The starting design is a 124-residue nanobody (VHH) modelled against a bacterial heme-binding protein, or possibly one domain of it.

Target sequence: MEENRMILTDELCDKLCTAALEKSRELGVDVSFAVCDEHGLPRVYRRFGEALVLSITLVAGGYPLFYQGKIAGGIGVGGGTEEEDCAIAEYVVSVFEKLTK

Starting nanobody sequence: QVKLEESGGGLVQAGGSLRLSCAASERTFSNYTMAWFRQAPGAEREFVAVINSNGGYTYYADSVKGRFTISRDNAKVTVYLQMNNLKREDTAVYFCAVIPLYLVGGALGMEVYWGQGTQVTVSS

Numbering is sequential along each chain rather than by an antibody scheme. The nanobody's CDR3 lies across the target's strands, with Leu101 on target Gly62 to Pro64, and Leu108 and Met110 around target Cys36. CDR1 touches target Leu58 and Pro64, while CDR2 meets target Tyr63, Phe66 and the helical Glu90 and Glu97. Framework residues Phe37 and Phe47 also rest on target Phe66, and Glu44 forms a salt bridge with target Lys70.

Nothing is measured in the lab: structures are predicted, and effects are judged by a computed interface score. Each candidate carries mutations in the nanobody and is compared with its parent sequence, the best design up to that point.

## Candidate 1: L103F

Leu103 in CDR3 only grazes target Ala34, Ile56, Thr57 and Val59. With L103F, predicted binding is improved, and the mutation is kept. Phe103 packs against target Ala34, Tyr45, Leu54, Thr57, Val59, Gly76 and Val77 and makes a backbone hydrogen bond with Thr57. The ring probably fills a largely nonpolar hollow that leucine leaves partly empty.

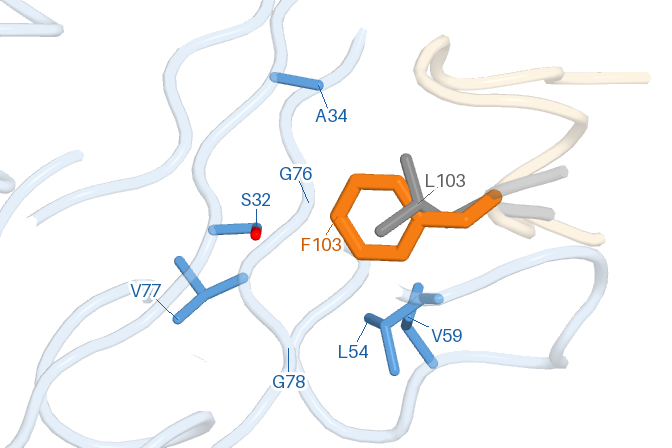
L103F, with the old side chain in gray, the new in orange, and target residues including Ala34, Leu54 and Val77 in blue. Only one of the repeated predictions is pictured each time, with dashes for its possible hydrogen bonds; the text counts only contacts that most of the models share.

## Candidate 2: T33P

T33P replaces a CDR1 threonine resting on target Pro64. The candidate is superior by the score and becomes the parent sequence. Pro33 keeps that contact. Elsewhere, binder Val112 gains target Ile71, while Leu101 and Tyr102 lose contacts with target Val59 and Leu58. Proline may help by stiffening the loop.

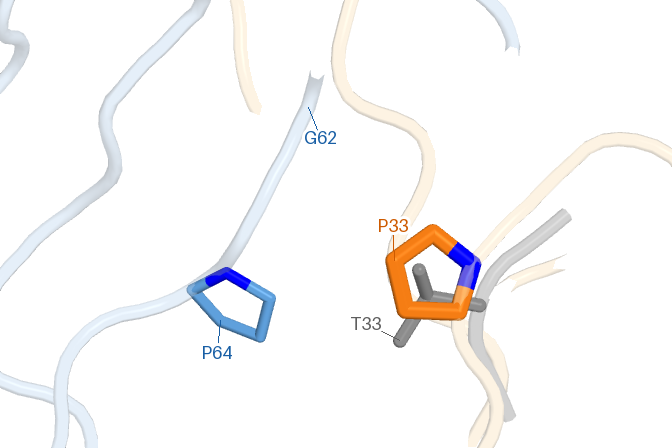
T33P beside target Gly62 and Pro64.

## Candidate 3: Y32N and L101N

Tyr32 in CDR1 brushes target Leu58, and Leu101 sits against target Gly62, Tyr63, Pro64 and Gly74. Changing both to asparagine greatly reduces predicted binding, so the parent sequence stands. The nanobody can no longer be placed reliably. Loss of leucine's nonpolar packing is the likelier cause, although the mutations are not separated.

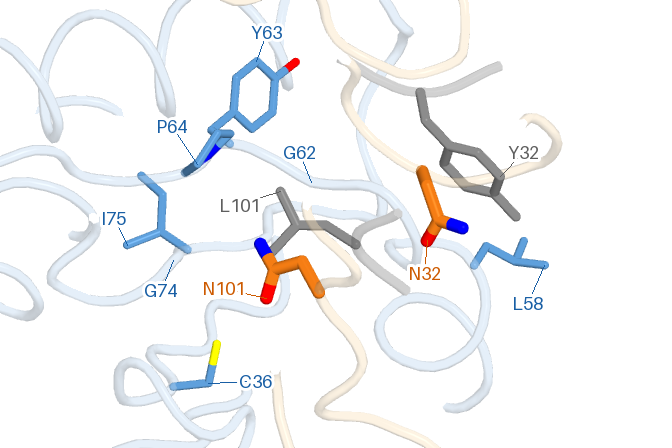
L101N and Y32N with target Leu58, Tyr63, Pro64 and Gly74.

## Candidate 4: N31F and F103I

Asn31 in CDR1 has no stable contact here, whereas Phe103 lies against target Ala34, Tyr45, Leu54, Gly76 and Val77. The double mutant is inferior by the score and is dropped. Phe31 merely skims target Val59, Ile103 makes only glancing contacts, and Leu101 loses target Gly74. Removing the ring at 103 plausibly explains this, though N31F may contribute.

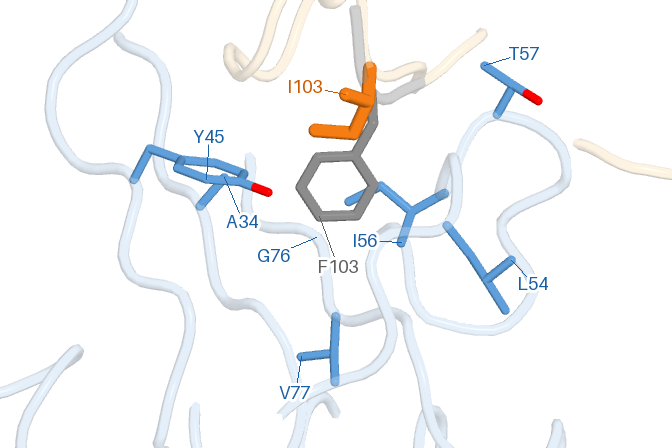
F103I among target Ala34, Tyr45, Leu54 and Val77.

## Candidate 5: Y57W

Tyr57 in CDR2 lies on target Tyr63 and Glu90 and hydrogen-bonds to Glu97. Y57W improves predicted binding and is carried forward. Trp57 gives up the hydrogen bond but keeps both packing partners and adds target Val93, suggesting that broader coverage of the helix outweighs that bond.

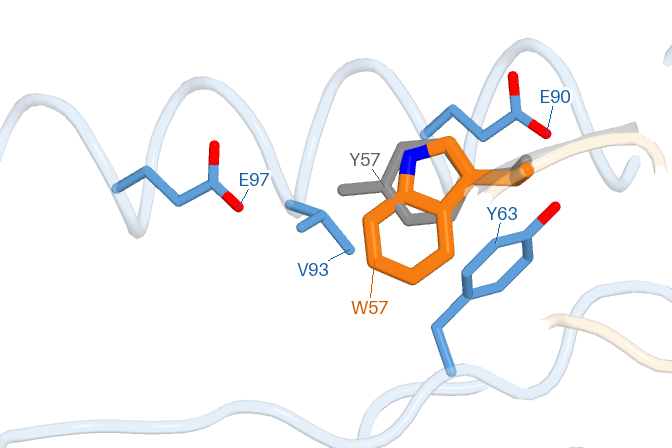
Y57W with target Tyr63, Glu90, Val93 and Glu97.

## Candidate 6: L101S

L101S alters only the leucine that contacts target Gly62, Tyr63, Pro64 and Gly74. Predicted binding is sharply reduced, and leucine stays. No dependable model of the complex emerges, presumably because a small polar side chain cannot replace a central hydrophobic anchor.

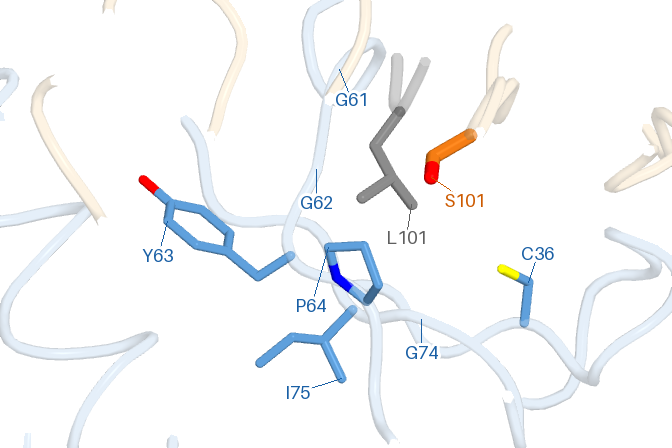
L101S near target Gly62, Tyr63, Pro64 and Gly74.

## Candidate 7: P100A and G109Y

In CDR3, Pro100 has no consistent partner, and Gly109 lightly touches target Gly40. Together the mutations are superior by the score, and both enter the parent sequence. Ala100 remains without a partner, but Tyr109 rests on target Pro42. Binder Met110 gains packing and a backbone hydrogen bond with target Gly40, and Ile99 reaches target Ile71, although Tyr32 and Phe103 lose some contacts. The added ring, a reshaped loop or both could be responsible.

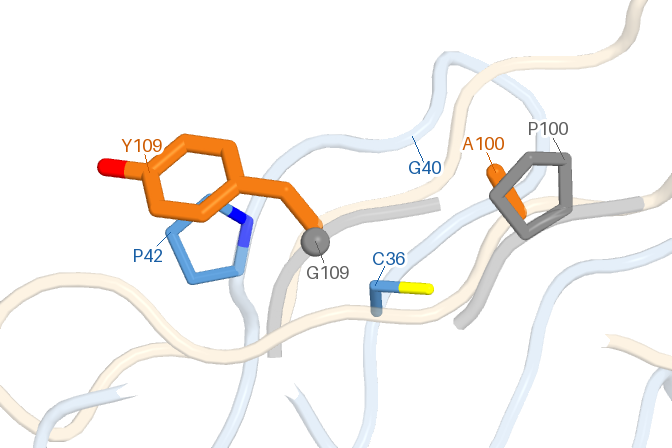
G109Y and P100A with target Cys36, Gly40 and Pro42.

## Candidate 8: G105A

Gly105 in CDR3 just reaches target Ser55. Predicted binding is essentially unchanged by G105A, which is not kept. Ala105 only grazes target Leu54 and Ser55, so its methyl group probably buries little surface.

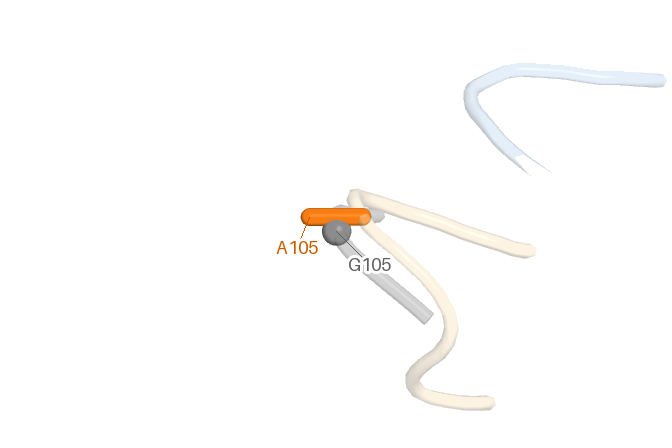
G105A, with no target residue close enough to draw.

## Candidate 9: E111D

E111D shortens a CDR3 glutamate that has no persistent target contact. The candidate scores about level with the parent sequence, which is retained. Asp111 also lacks a partner and keeps the same charge, which may explain the indifference.

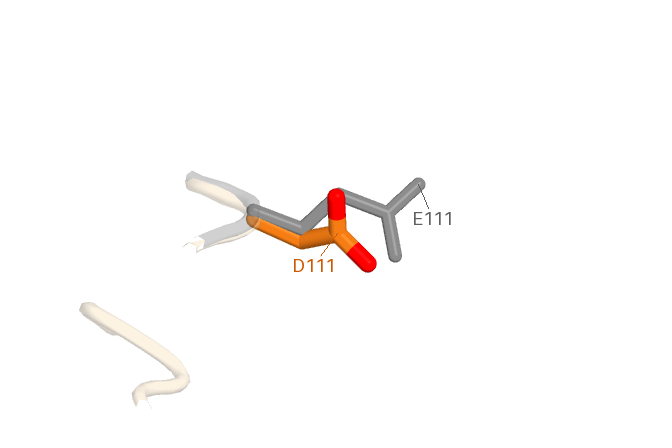
E111D, with no target residue within drawing range.

## Candidate 10: S53Y

Ser53 in CDR2 brushes target Val59 and Ala60. S53Y leaves predicted binding about the same and is set aside. Tyr53 packs against target Ala60 and hydrogen-bonds to Glu82, but binder Asn54 loses its own bond to that glutamate, so gain and loss may cancel.

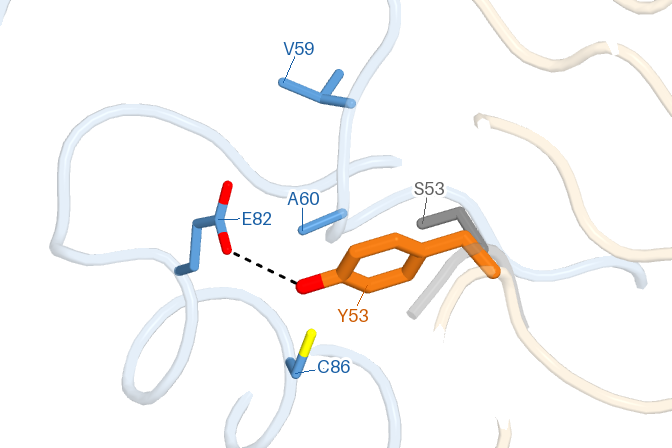
S53Y beside target Val59, Ala60 and Glu82.

## Candidate 11: L101E

L101E introduces a charge where leucine meets target Gly62, Tyr63, Pro64 and Gly74. The result is far inferior by the score and is discarded. Glu101 still touches target Gly62 and hydrogen-bonds to the Tyr63 backbone, but its other packing disappears, and binder Asn52 loses target Tyr63. The new bond probably cannot repay the cost of burying a carboxylate.

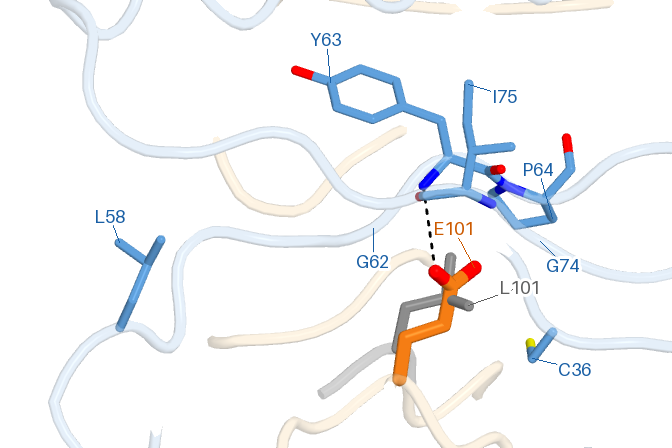
L101E with target Gly62, Tyr63, Pro64 and Gly74.

## Candidate 12: P33R

Pro33 sits on target Pro64. Substituting arginine reduces predicted binding, so proline remains. Arg33 hydrogen-bonds to the backbone of target Ala60 and Gly62 and packs against Tyr63 instead of Pro64. Despite some gains elsewhere, binder Ile99 and Val112 lose target Ile71, and Asn54 loses target Glu82. The long side chain may shift the surrounding interface.

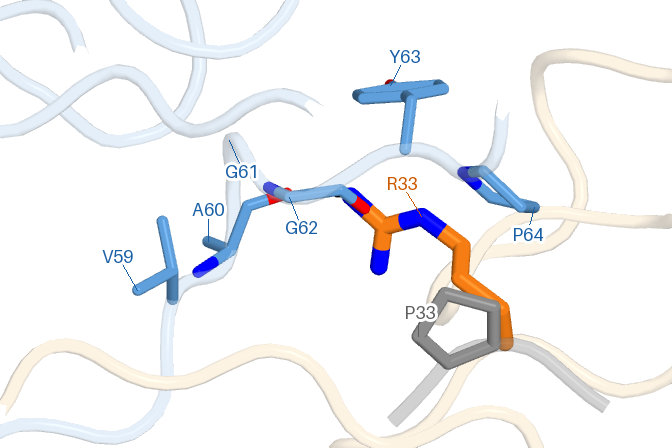
P33R along target Val59 to Pro64.

## Candidate 13: S30R

Ser30 in CDR1 makes no lasting contact with the target. S30R has no appreciable effect on predicted binding and is not adopted. Arg30 finds no partner either and probably faces solvent.

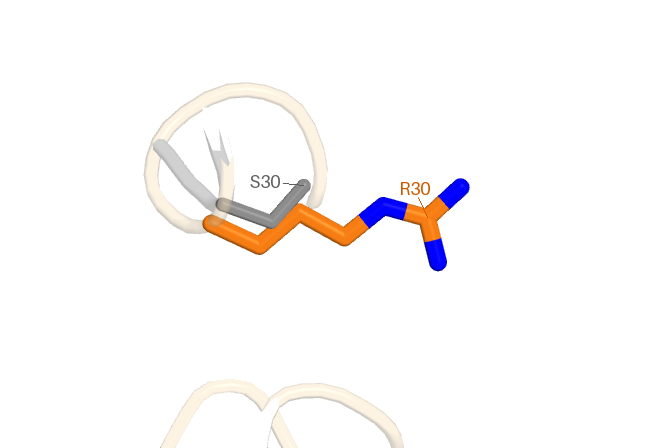
S30R, with no target residue near enough to show.

## Candidate 14: N52V

Asn52 in CDR2 both packs against and hydrogen-bonds to target Tyr63. By the score, N52V is comparable to the parent sequence, which stands. Val52 preserves the packing alone, suggesting that the hydrogen bond adds little.

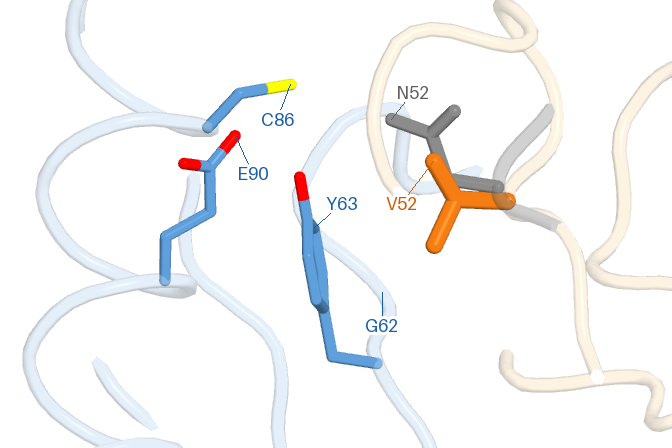
N52V near target Gly62, Tyr63, Cys86 and Glu90.

## Candidate 15: W57F

Trp57 covers target Tyr63, Glu90 and Val93. Predicted binding is reduced with W57F, and tryptophan is retained. Phe57 touches the same residues, so the contacts alone do not explain the drop; the smaller ring may cover them less fully.

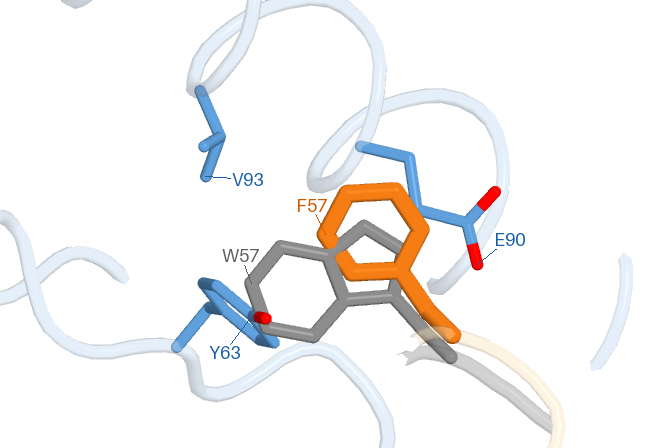
W57F against target Tyr63, Glu90 and Val93.

## Candidate 16: G106F and M110H

In CDR3, Gly106 skims target Tyr45 and Leu54, while Met110 contacts target Cys36, Glu38, Gly40 and Ile71, as well as Gly73. The pair leaves predicted binding roughly unchanged and is not kept. Phe106 packs against target Tyr45 and Val53. His110 adds hydrogen bonds to the backbone of target Asp37 and Gly40 but loses Glu38 and Ile71. The mutations may each be neutral or may offset one another.

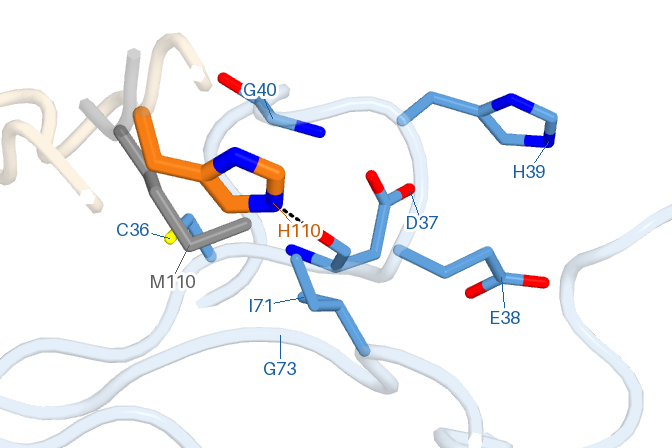
M110H with target Cys36, Asp37, Gly40 and Ile71.

## Candidate 17: N54H, Y59L, L108R and Y109I

In CDR2, Asn54 hydrogen-bonds to target Glu82, and Tyr59 lies on target Phe66 and Glu97, hydrogen-bonding to the latter. In CDR3, Leu108 covers target Ala34, Val35, Cys36 and Ile75, and Tyr109 covers target Pro42. This combination is much inferior by the score and is rejected.

His54 and Leu59 keep their partners, apart from the hydrogen bond to target Glu97. Arg108 leaves the strands for the backbone of target His39, and Ile109 moves to target Cys36 and takes over Met110's backbone bond with target Gly40. A charge at the nonpolar site of Leu108 plausibly displaces the loop, but no single mutation is isolated.

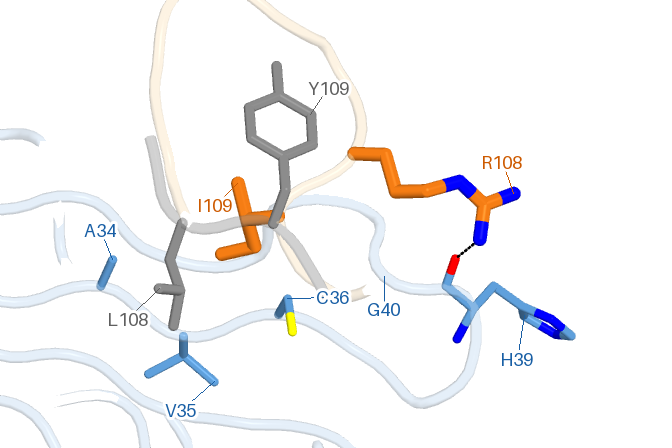
L108R and Y109I, with the old binder overlaid on the new pose, near target Ala34, Cys36, His39 and Gly40.

## Candidate 18: N52M and G105E

Asn52 packs and hydrogen-bonds with target Tyr63, and Gly105 grazes target Ser55. Mutating both makes little difference to predicted binding, so the parent sequence stays. Met52 still rests on target Tyr63, and Glu105 hardly touches target Leu54 and Ser55. Both positions again appear tolerant.

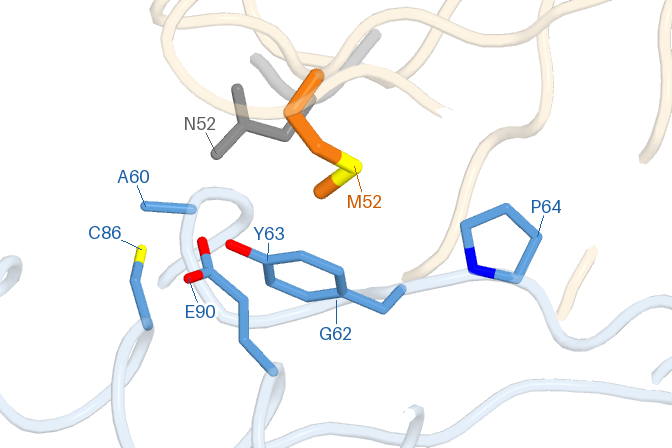
N52M with target Ala60, Tyr63, Cys86 and Glu90.

## Candidate 19: F29S, N31D, G56R and V104A

Phe29 in CDR1 and Gly56 in CDR2 have no stable contacts. Asn31 brushes target Leu58 and Val59, and Val104 in CDR3 brushes target Ser55. Predicted binding is improved, and all four mutations are kept.

Of the new residues, only Asp31 has a steady partner, target Thr57. Binder Pro33 gains target Gly61, and Ser53 hydrogen-bonds to the backbone of target Ala60, while Asn52 loses target Tyr63 and Trp57 loses target Val93. CDR1 and CDR2 may settle closer to this target loop, but the gain cannot be assigned to one mutation.

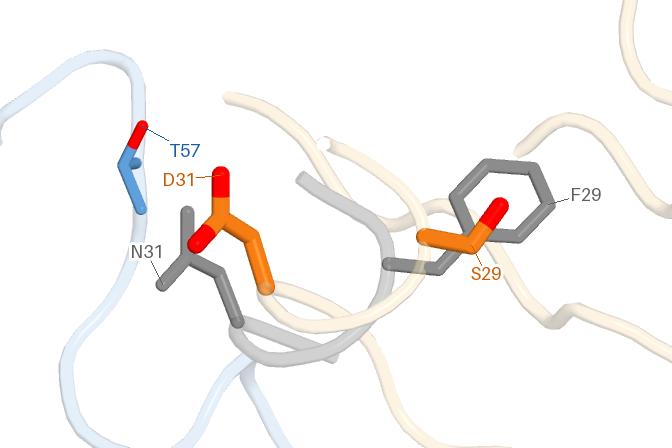
N31D and F29S with target Thr57.

## Final design and target preferences

Candidate 19 is the best design overall, far superior to the start by the score and with a confidently predicted interface. It carries F29S, N31D, T33P, G56R, Y57W, P100A, L103F, V104A and G109Y.

Final sequence: QVKLEESGGGLVQAGGSLRLSCAASERTSSDYPMAWFRQAPGAEREFVAVINSNGRWTYYADSVKGRFTISRDNAKVTVYLQMNNLKREDTAVYFCAVIALYFAGGALYMEVYWGQGTQVTVSS

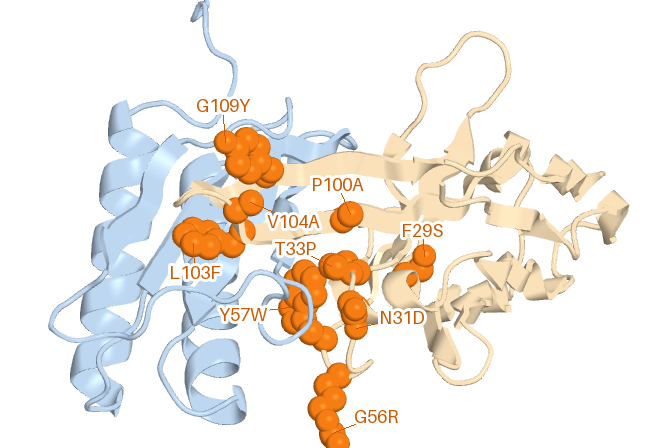
The whole final complex, with the target in pale blue, the binder in pale orange and side chains that differ from the start as orange spheres.

The predictions favor a hydrophobic CDR3 spread over the target's strands and neighboring loops. The clearest preferences are leucine at 101, against target Gly62 to Pro64, and phenylalanine at 103, near target Tyr45 and Leu54. Leu108 near target Cys36 and Tyr109 on target Pro42 also appear useful, though the evidence comes only from combined mutations. Outside CDR3, the score prefers compact proline at 33 and the broad tryptophan ring at 57. The framework contacts of Phe37, Glu44 and Phe47 persist but are untested.

The substitutions tried at binder positions 30, 52, 53, 105 and 111, and jointly at 106 and 110, bring no clear predicted gain. The predictions argue against polar or charged residues at 101, arginine at 33 and probably 108, and smaller side chains at 57 and 103. At these positions they favor well-fitted nonpolar packing over hydrogen bonds gained at its expense.